Engineer: Which surface of the target does this nanobody cover?

Analyst: It covers the N-terminal strand, the following helix and a nearby loop of an HTH gntR-type domain-containing protein from Eubacteriales. All structures and binding effects here are predictions, and experiments might disagree.

Engineer: The target sequence is: MEYRTVSIADQVFEKIERDILSGEYSHGEVLTENRLSEKHDVSRTPVREALRKLEQQHLIEMSTKGAVVKLFIS

The starting nanobody, numbered sequentially rather than by an antibody scheme, is: QVQLVESGGGLAKPGGSLRLSCVATGTTERIYLMGWYRQAPGKDRELVAEIYSSGSPYYADSVKGRFTISRDDAKNAVYLQMSDLKSEDTAVYYCNIRIRIRGSGDDYVIEYWGQGTRVTVSS

Predicted complex (target, then binder):
């Protein structure tokens, strides 16, 4: 059986991406590292990595209060 | 060793229905994520639907409202109920699972793929 490993940071990134795109998180909602660490049962390091990737994709904007979910405009 | 056995593919007419099944064997670990991807000829493999151990599903926009994903943890099985099938749904459908393993540091995830089951939708 072929398999591969996936980093926990990538898995967390994909879950948050899905939650944003499905509307689980509202535009302007603030996602803190603590909240995400608890929700996904992971340390803050993989959360920080996931948030960096989400910001690169413009799905969030980092602020002093946490990651702010961005509105999609098409 | 982990094995994925897909079934339920075949030929359907537009507007028809099919139900895909996938059973995972060879693991006692809880399966964190189960799902379906598809690949049409000449295209990249794409996510169709996935469902987490919490029961939370996610659907690609192209299948929302037509496909329903579910899982049976007692059987280590995932199902895709496909309704209102369209010619654009013609593809090989692959079962996908992810098992989260507790590590000494952060956890890691092992991903497995099925061999695929063909779905053909034609008039």
């Amino acid at each position: 059986m072929e398999y591969r490993t996936v980093s926990i940071a990538d898995q967390v990134f994909e879950k948050i991406e899905r939650d944003i795109l499905s509307g689980e998180y509202s535009h302007g909602e603030v996602l803190t590292e603590n909240r995400l660490s608890e929700k996904h049962d992971v340390s803050r390091t993989p959360v920080r990595e996931a948030l960096r990737k989400l910001e690169q994709q413009h799905l969030i904007e980092m602020s002093t209060k946490g990651a702010v979910v961005k509105l999609f405009i098409s | 060793q982990v094995q994925l056995v897909e079934s339920g593919g075949g030929l359907a007419k537009p507007g028809g229905s099919l139900r895909l099944s996938c059973v995972a064997t060879g693991t006692t670990e809880r399966i964190y994520l189960m799902g379906w991807y598809r690949q049409a000829p000449g295209k990249d493999r794409e996510l169709v639907a996935e469902i987490y151990s919490s029961g939370s599903p996610y659907y690609a926009d192209s299948v929302k409202g037509r496909f329903t994903i579910s899982r049976d943890d007692a059987k280590n099985a995932v199902y895709l109920q496909m309704s209102d099938l369209k010619s654009e749904d013609t593809a090989v459908y692959y079962c996908n699972i992810r098992i989260r393993i507790r590590g000494s540091g952060d956890d890691y995830v092992i991903e497995y793929w099925g061999q695929g089951t063909r779905v053909t939708v034609s008039s």

What does R98K/E111D do in CDR3?

Analyst: R98 hydrogen-bonds to target Q11 and pairs with target E14, while E111 pairs with target R4. The mutant ranks worse. D111 keeps its salt bridge, but K98 loses both polar links, and neither touches target V6 any longer. The shorter side chains probably lack reach.

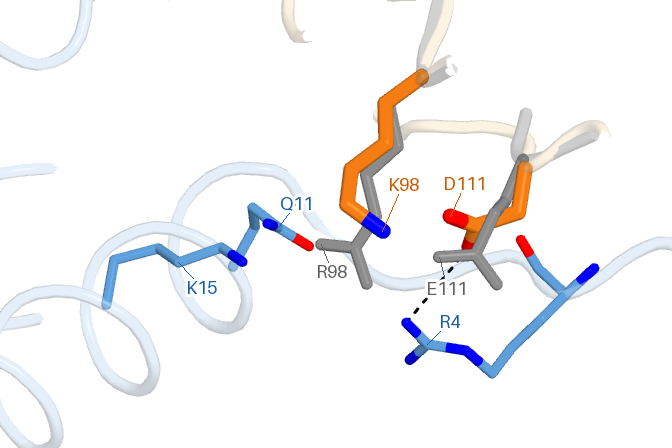
R98K/E111D near target R4, Q11 and K15, with old side chains gray, new ones orange and target residues blue. In every panel, a dashed line is a polar contact in that particular model; the discussion ignores those that don't recur across predictions.

Engineer: And Y52L/R100L/D107N?

Analyst: Y52 in CDR2 rests on target K15. In CDR3, R100 hydrogen-bonds to the backbone of target H40 and D41, and D107 grazes target I8. Predicted affinity falls sharply, and no reliable pose emerges. Losing R100's bonds may contribute.

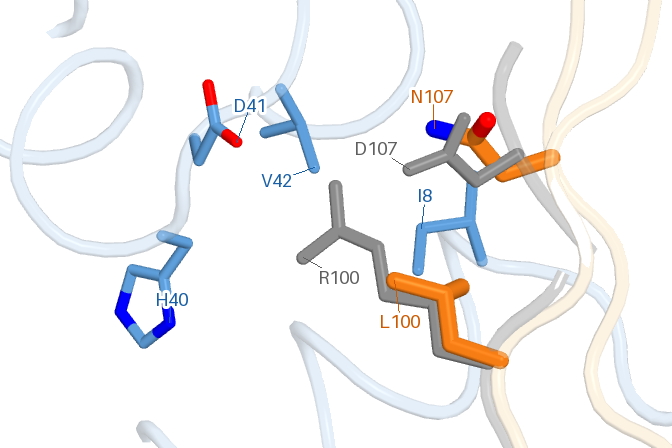
D107N and R100L overlaid on the parent's pose, beside target I8, H40, D41 and V42.

Engineer: What about D106G/I110Q/E111N, all in CDR3?

Analyst: D106 hydrogen-bonds to target S43, I110 lies against target Y3, and E111 holds target R4 through backbone and charge. This ranks far worse, with no dependable placement. The edits plausibly undermine pairing with the target strand.

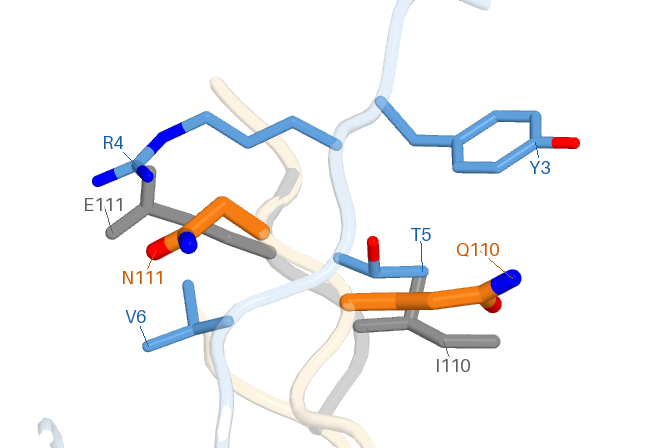
E111N and I110Q overlaid on the parent's pose, along target Y3 to V6.

Engineer: How does Y58T fare?

Analyst: Y58 in CDR2 leans on target R18 and S22. The mutant ranks better and becomes the parent, the design that further edits build on. T58 only brushes target R18 and K39, while binder Y32 gains contact with target D41, so the binder may settle differently.

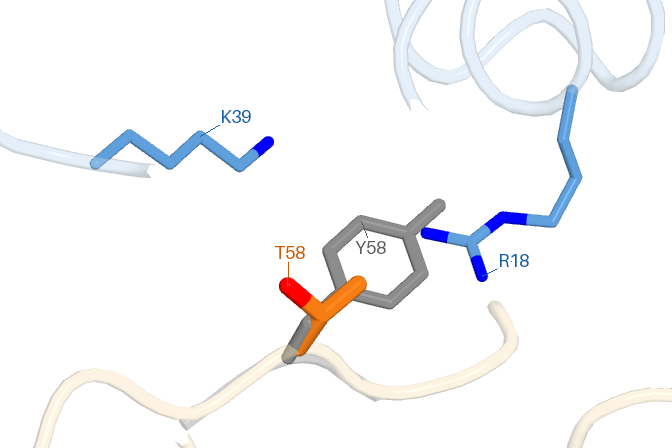
Y58T beside target R18 and K39.

Engineer: What happens with Y32L/S54H?

Analyst: Y32 in CDR1 touches target I8, Q11, D41 and V42 and bonds to the target's H40 backbone. S54 in CDR2 meets target D41. The pair comes out behind in the prediction. L32 retains only target Q11 and H54 has no stable partner, suggesting a poorer hold on the loop.

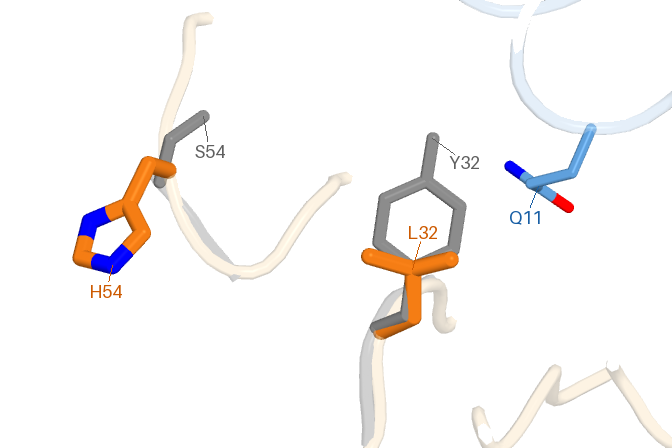
Y32L/S54H with target Q11.

Engineer: And D107S alone?

Analyst: D107 makes a backbone-to-backbone hydrogen bond with target I8. Predicted affinity is about unchanged, so the parent stays. Serine keeps that bond, which presumably needs no particular side chain.

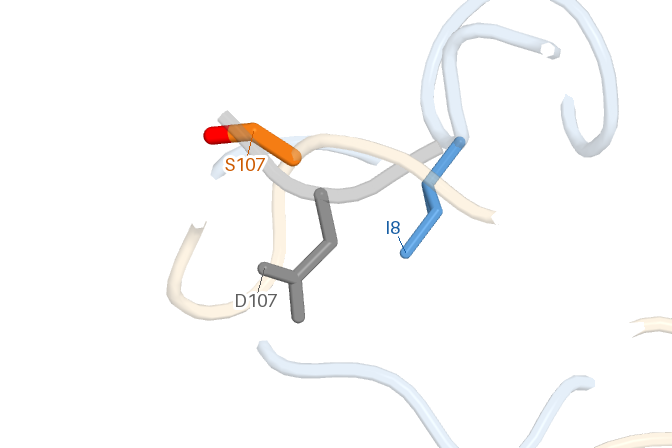
D107S beside target I8.

Engineer: What about L33D/T58Y/D106E?

Analyst: L33 in CDR1 skims target Q11 and K15, T58 skims target R18 and K39, and D106 now lacks a consistent contact. Predicted affinity rises, making this the parent. D33 forms a salt bridge with target K15, the restored Y58 rests on target R18, and E106 sits near the like-charged target E49. The bridge is a plausible cause, though this mutant cannot separate the edits.

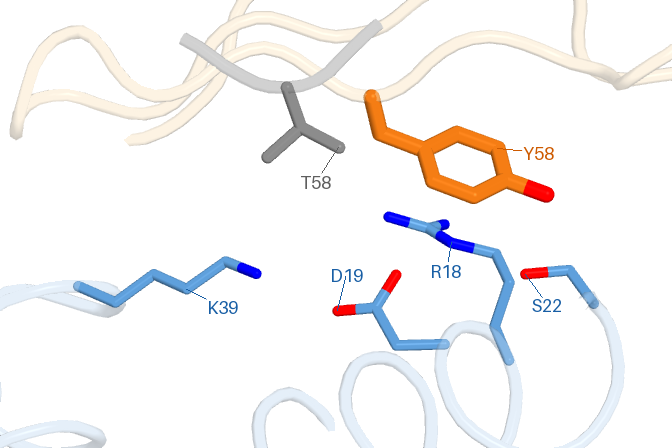
T58Y among target R18, D19, S22 and K39.

Engineer: How about R30L/S53A/S56R?

Analyst: R30 in CDR1 forms a salt bridge with target D41. In CDR2, S53 hydrogen-bonds to that same aspartate and S56 touches target K39. The combination is predicted to be very damaging. L30 and A53 disengage, and R56 hardly reaches target E38. Stripping the aspartate of polar partners probably matters.

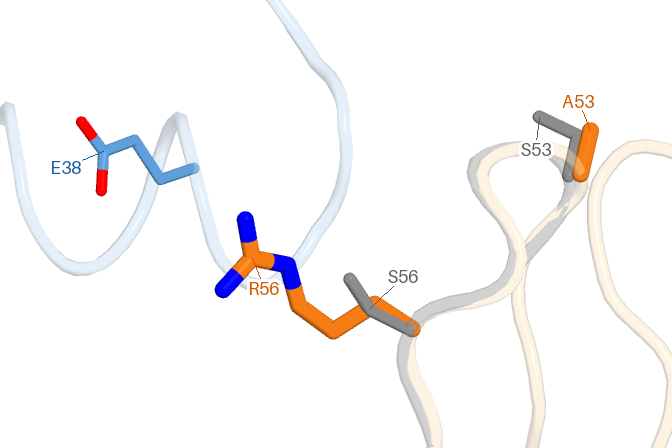
S56R and S53A with target E38.

Engineer: What does Y32F/D107S do?

Analyst: Y32 contacts target I8, H40 and V42, bonding to the histidine's backbone, and D107 holds target I8. This comes out ahead in the prediction, and both edits carry forward. F32 gives up the hydrogen bond and sits against target D41 and V42, while S107 keeps its backbone bond. Since D107S was neutral on an earlier parent, a better fit of the ring seems the likelier explanation.

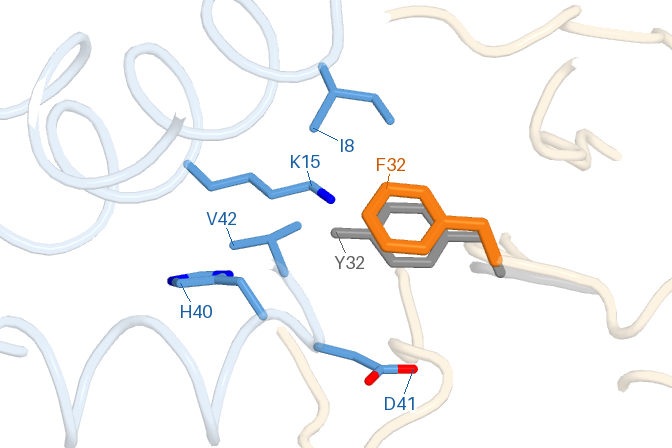
Y32F among target I8, K15, H40, D41 and V42.

Engineer: And Y108Q/I110Q/E111R?

Analyst: These CDR3 residues line the strand, with Y108 on target T5 and S7, I110 on target Y3, and E111 on target R4. The mutant ranks far worse. Q108 makes only glancing contact, Q110 shifts to target R4, and R111 has no lasting partner. Lost packing and a positive charge near the target arginine could both hurt.

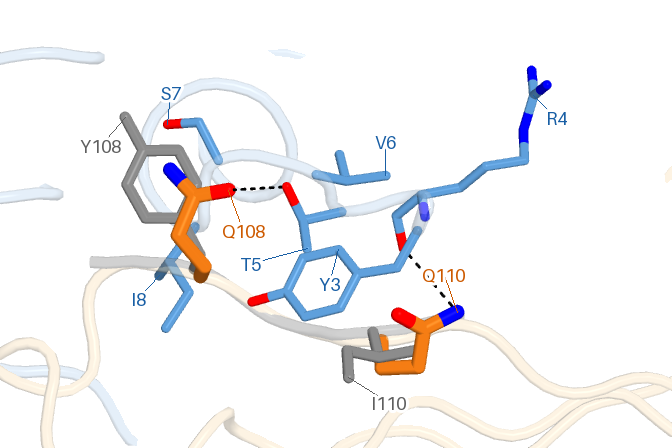
Y108Q and I110Q along target Y3 to I8.

Engineer: What of F32L/R100Y?

Analyst: F32 covers target D41 and V42, and R100 bonds to that aspartate's backbone. Predicted affinity falls steeply. L32 scarcely meets the loop, and Y100 lies on target I8 without the bond. Both edits seem to loosen the same patch.

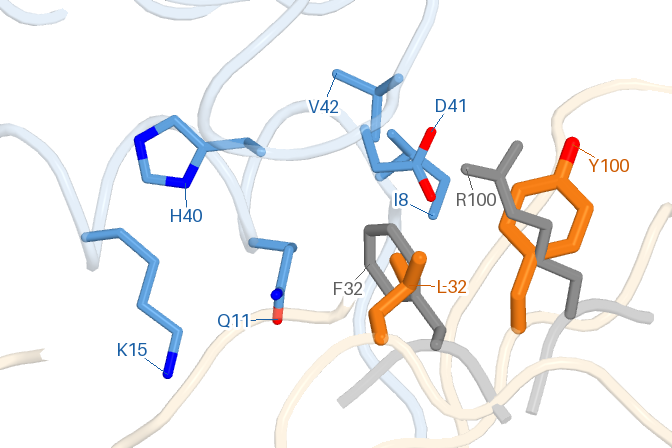
F32L/R100Y near target I8, Q11, K15 and H40 to V42.

Engineer: How does D33S fare?

Analyst: D33 pairs with target K15. This single edit is predicted to be severely damaging, and the binder cannot be placed reliably. Serine is polar but uncharged, which supports the idea that the salt bridge is central in this parent.

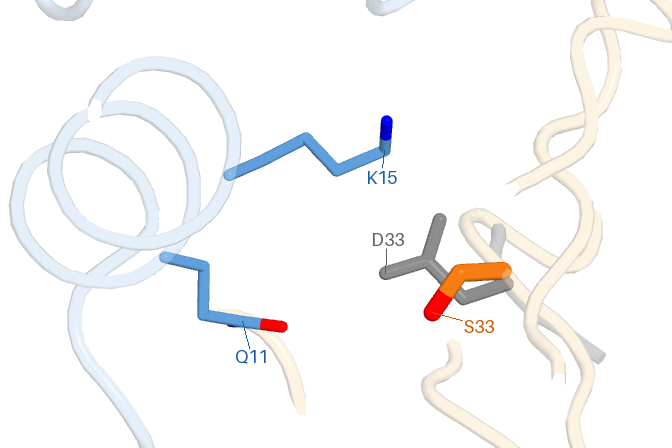
D33S beside target Q11 and K15.

Engineer: What about F32W/R98D/I110A?

Analyst: F32 rests on target D41 and V42, R98 bonds to target Q11 close to the positive target K15, and I110 touches target Y3. The mutant ranks worse. W32 spreads across helix and loop, A110 still meets target Y3, and D98 loses the hydrogen bond. That loss or the smaller alanine may outweigh the added contact, or tryptophan may itself fit poorly.

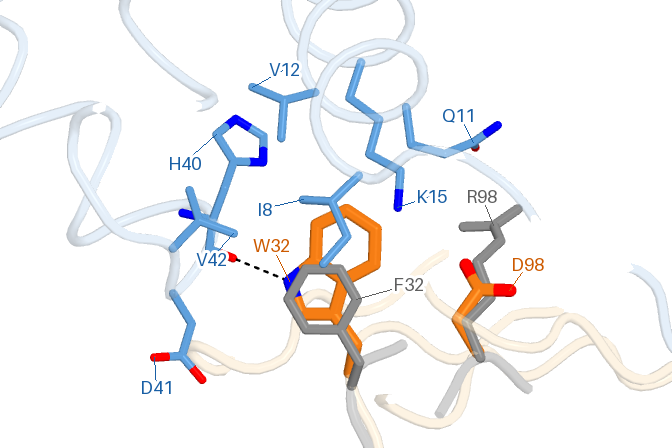
F32W and R98D near target I8, Q11, V12, K15 and H40 to V42.

Engineer: And Y52W/S54T in CDR2?

Analyst: Y52 nestles against target K15, K39 and H40 and hydrogen-bonds to target R18. S54 bonds to the target's K39 backbone. This comes out far behind in the prediction. W52 keeps the packing and T54 the backbone bond, but the bond to target R18 disappears. The missing hydroxyl or the extra bulk could be responsible.

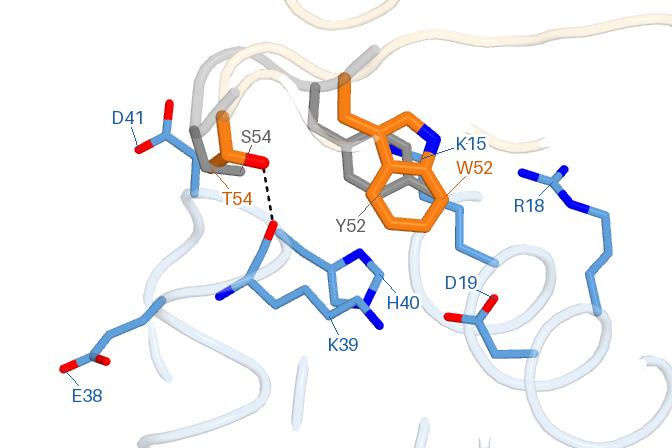
Y52W/S54T among target K15, R18, D19 and E38 to D41.

Engineer: What does S107R do?

Analyst: S107 bonds through its backbone to target I8. Arginine is predicted to be tolerated, without gain, and the parent stays. The bond persists, apparently indifferent to the added charge.

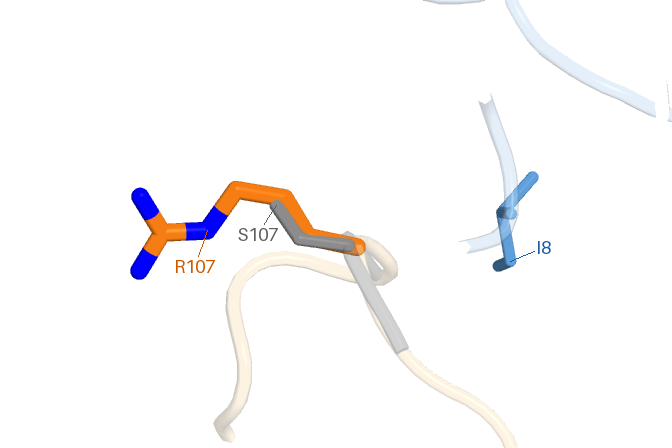
S107R beside target I8.

Engineer: And S107Y?

Analyst: Starting from the same serine and its bond to target I8, this ranks about level and is not kept. Y107 preserves the bond too, so side-chain size seems to matter little here.

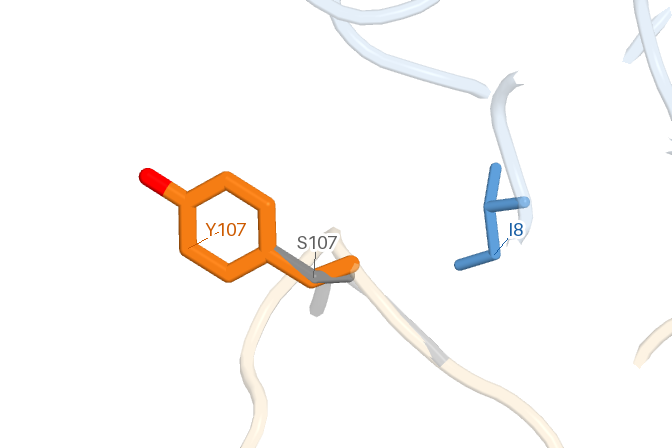
S107Y beside target I8.

Engineer: Which design is best overall?

Analyst: The one carrying Y32F/L33D/D106E/D107S, with position 58 back to tyrosine. It ranks far better than the start, and its interface is predicted with confidence.

Its sequence is: QVQLVESGGGLAKPGGSLRLSCVATGTTERIFDMGWYRQAPGKDRELVAEIYSSGSPYYADSVKGRFTISRDDAKNAVYLQMSDLKSEDTAVYYCNIRIRIRGSGESYVIEYWGQGTRVTVSS

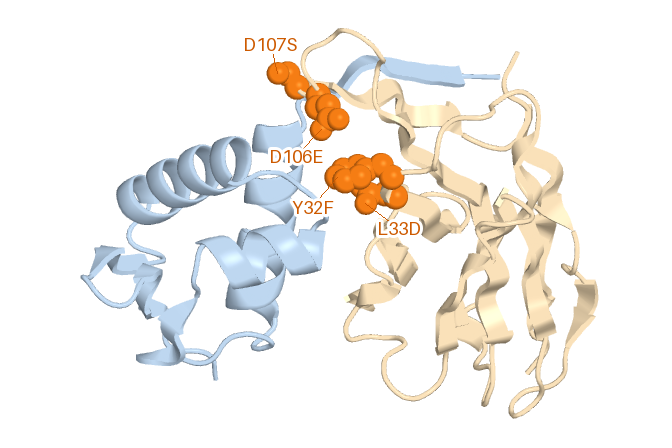
The whole final complex, with the target pale blue, the binder pale orange and side chains that differ from the start as orange spheres.

Engineer: So what does this target want from a binder?

Analyst: Along the strand, the predictions favor a CDR3 that pairs backbone to backbone, with binder positions 107, 109 and 111 facing target I8, V6 and R4. Position 107 accepts varied side chains. Nearby, the favored binder has aromatic Y108, hydrophobic I110 and acidic E111, although these were only changed in groups.

At the helix, the clearest preference is for aspartate at binder position 33, opposite target K15. Binder E50 and Y52 engage target R18, and binder R98 bonds to target Q11. At the loop, the predictions favor phenylalanine at binder position 32, with binder R30, S53 and R100 offering charge and hydrogen bonds to target D41.

They argue against neutralizing binder D33. With less certainty about individual edits, they also disfavor leucine at binder position 32, shortening or reversing the acid at 111, enlarging 52 and 54, and removing the polar partners of target D41.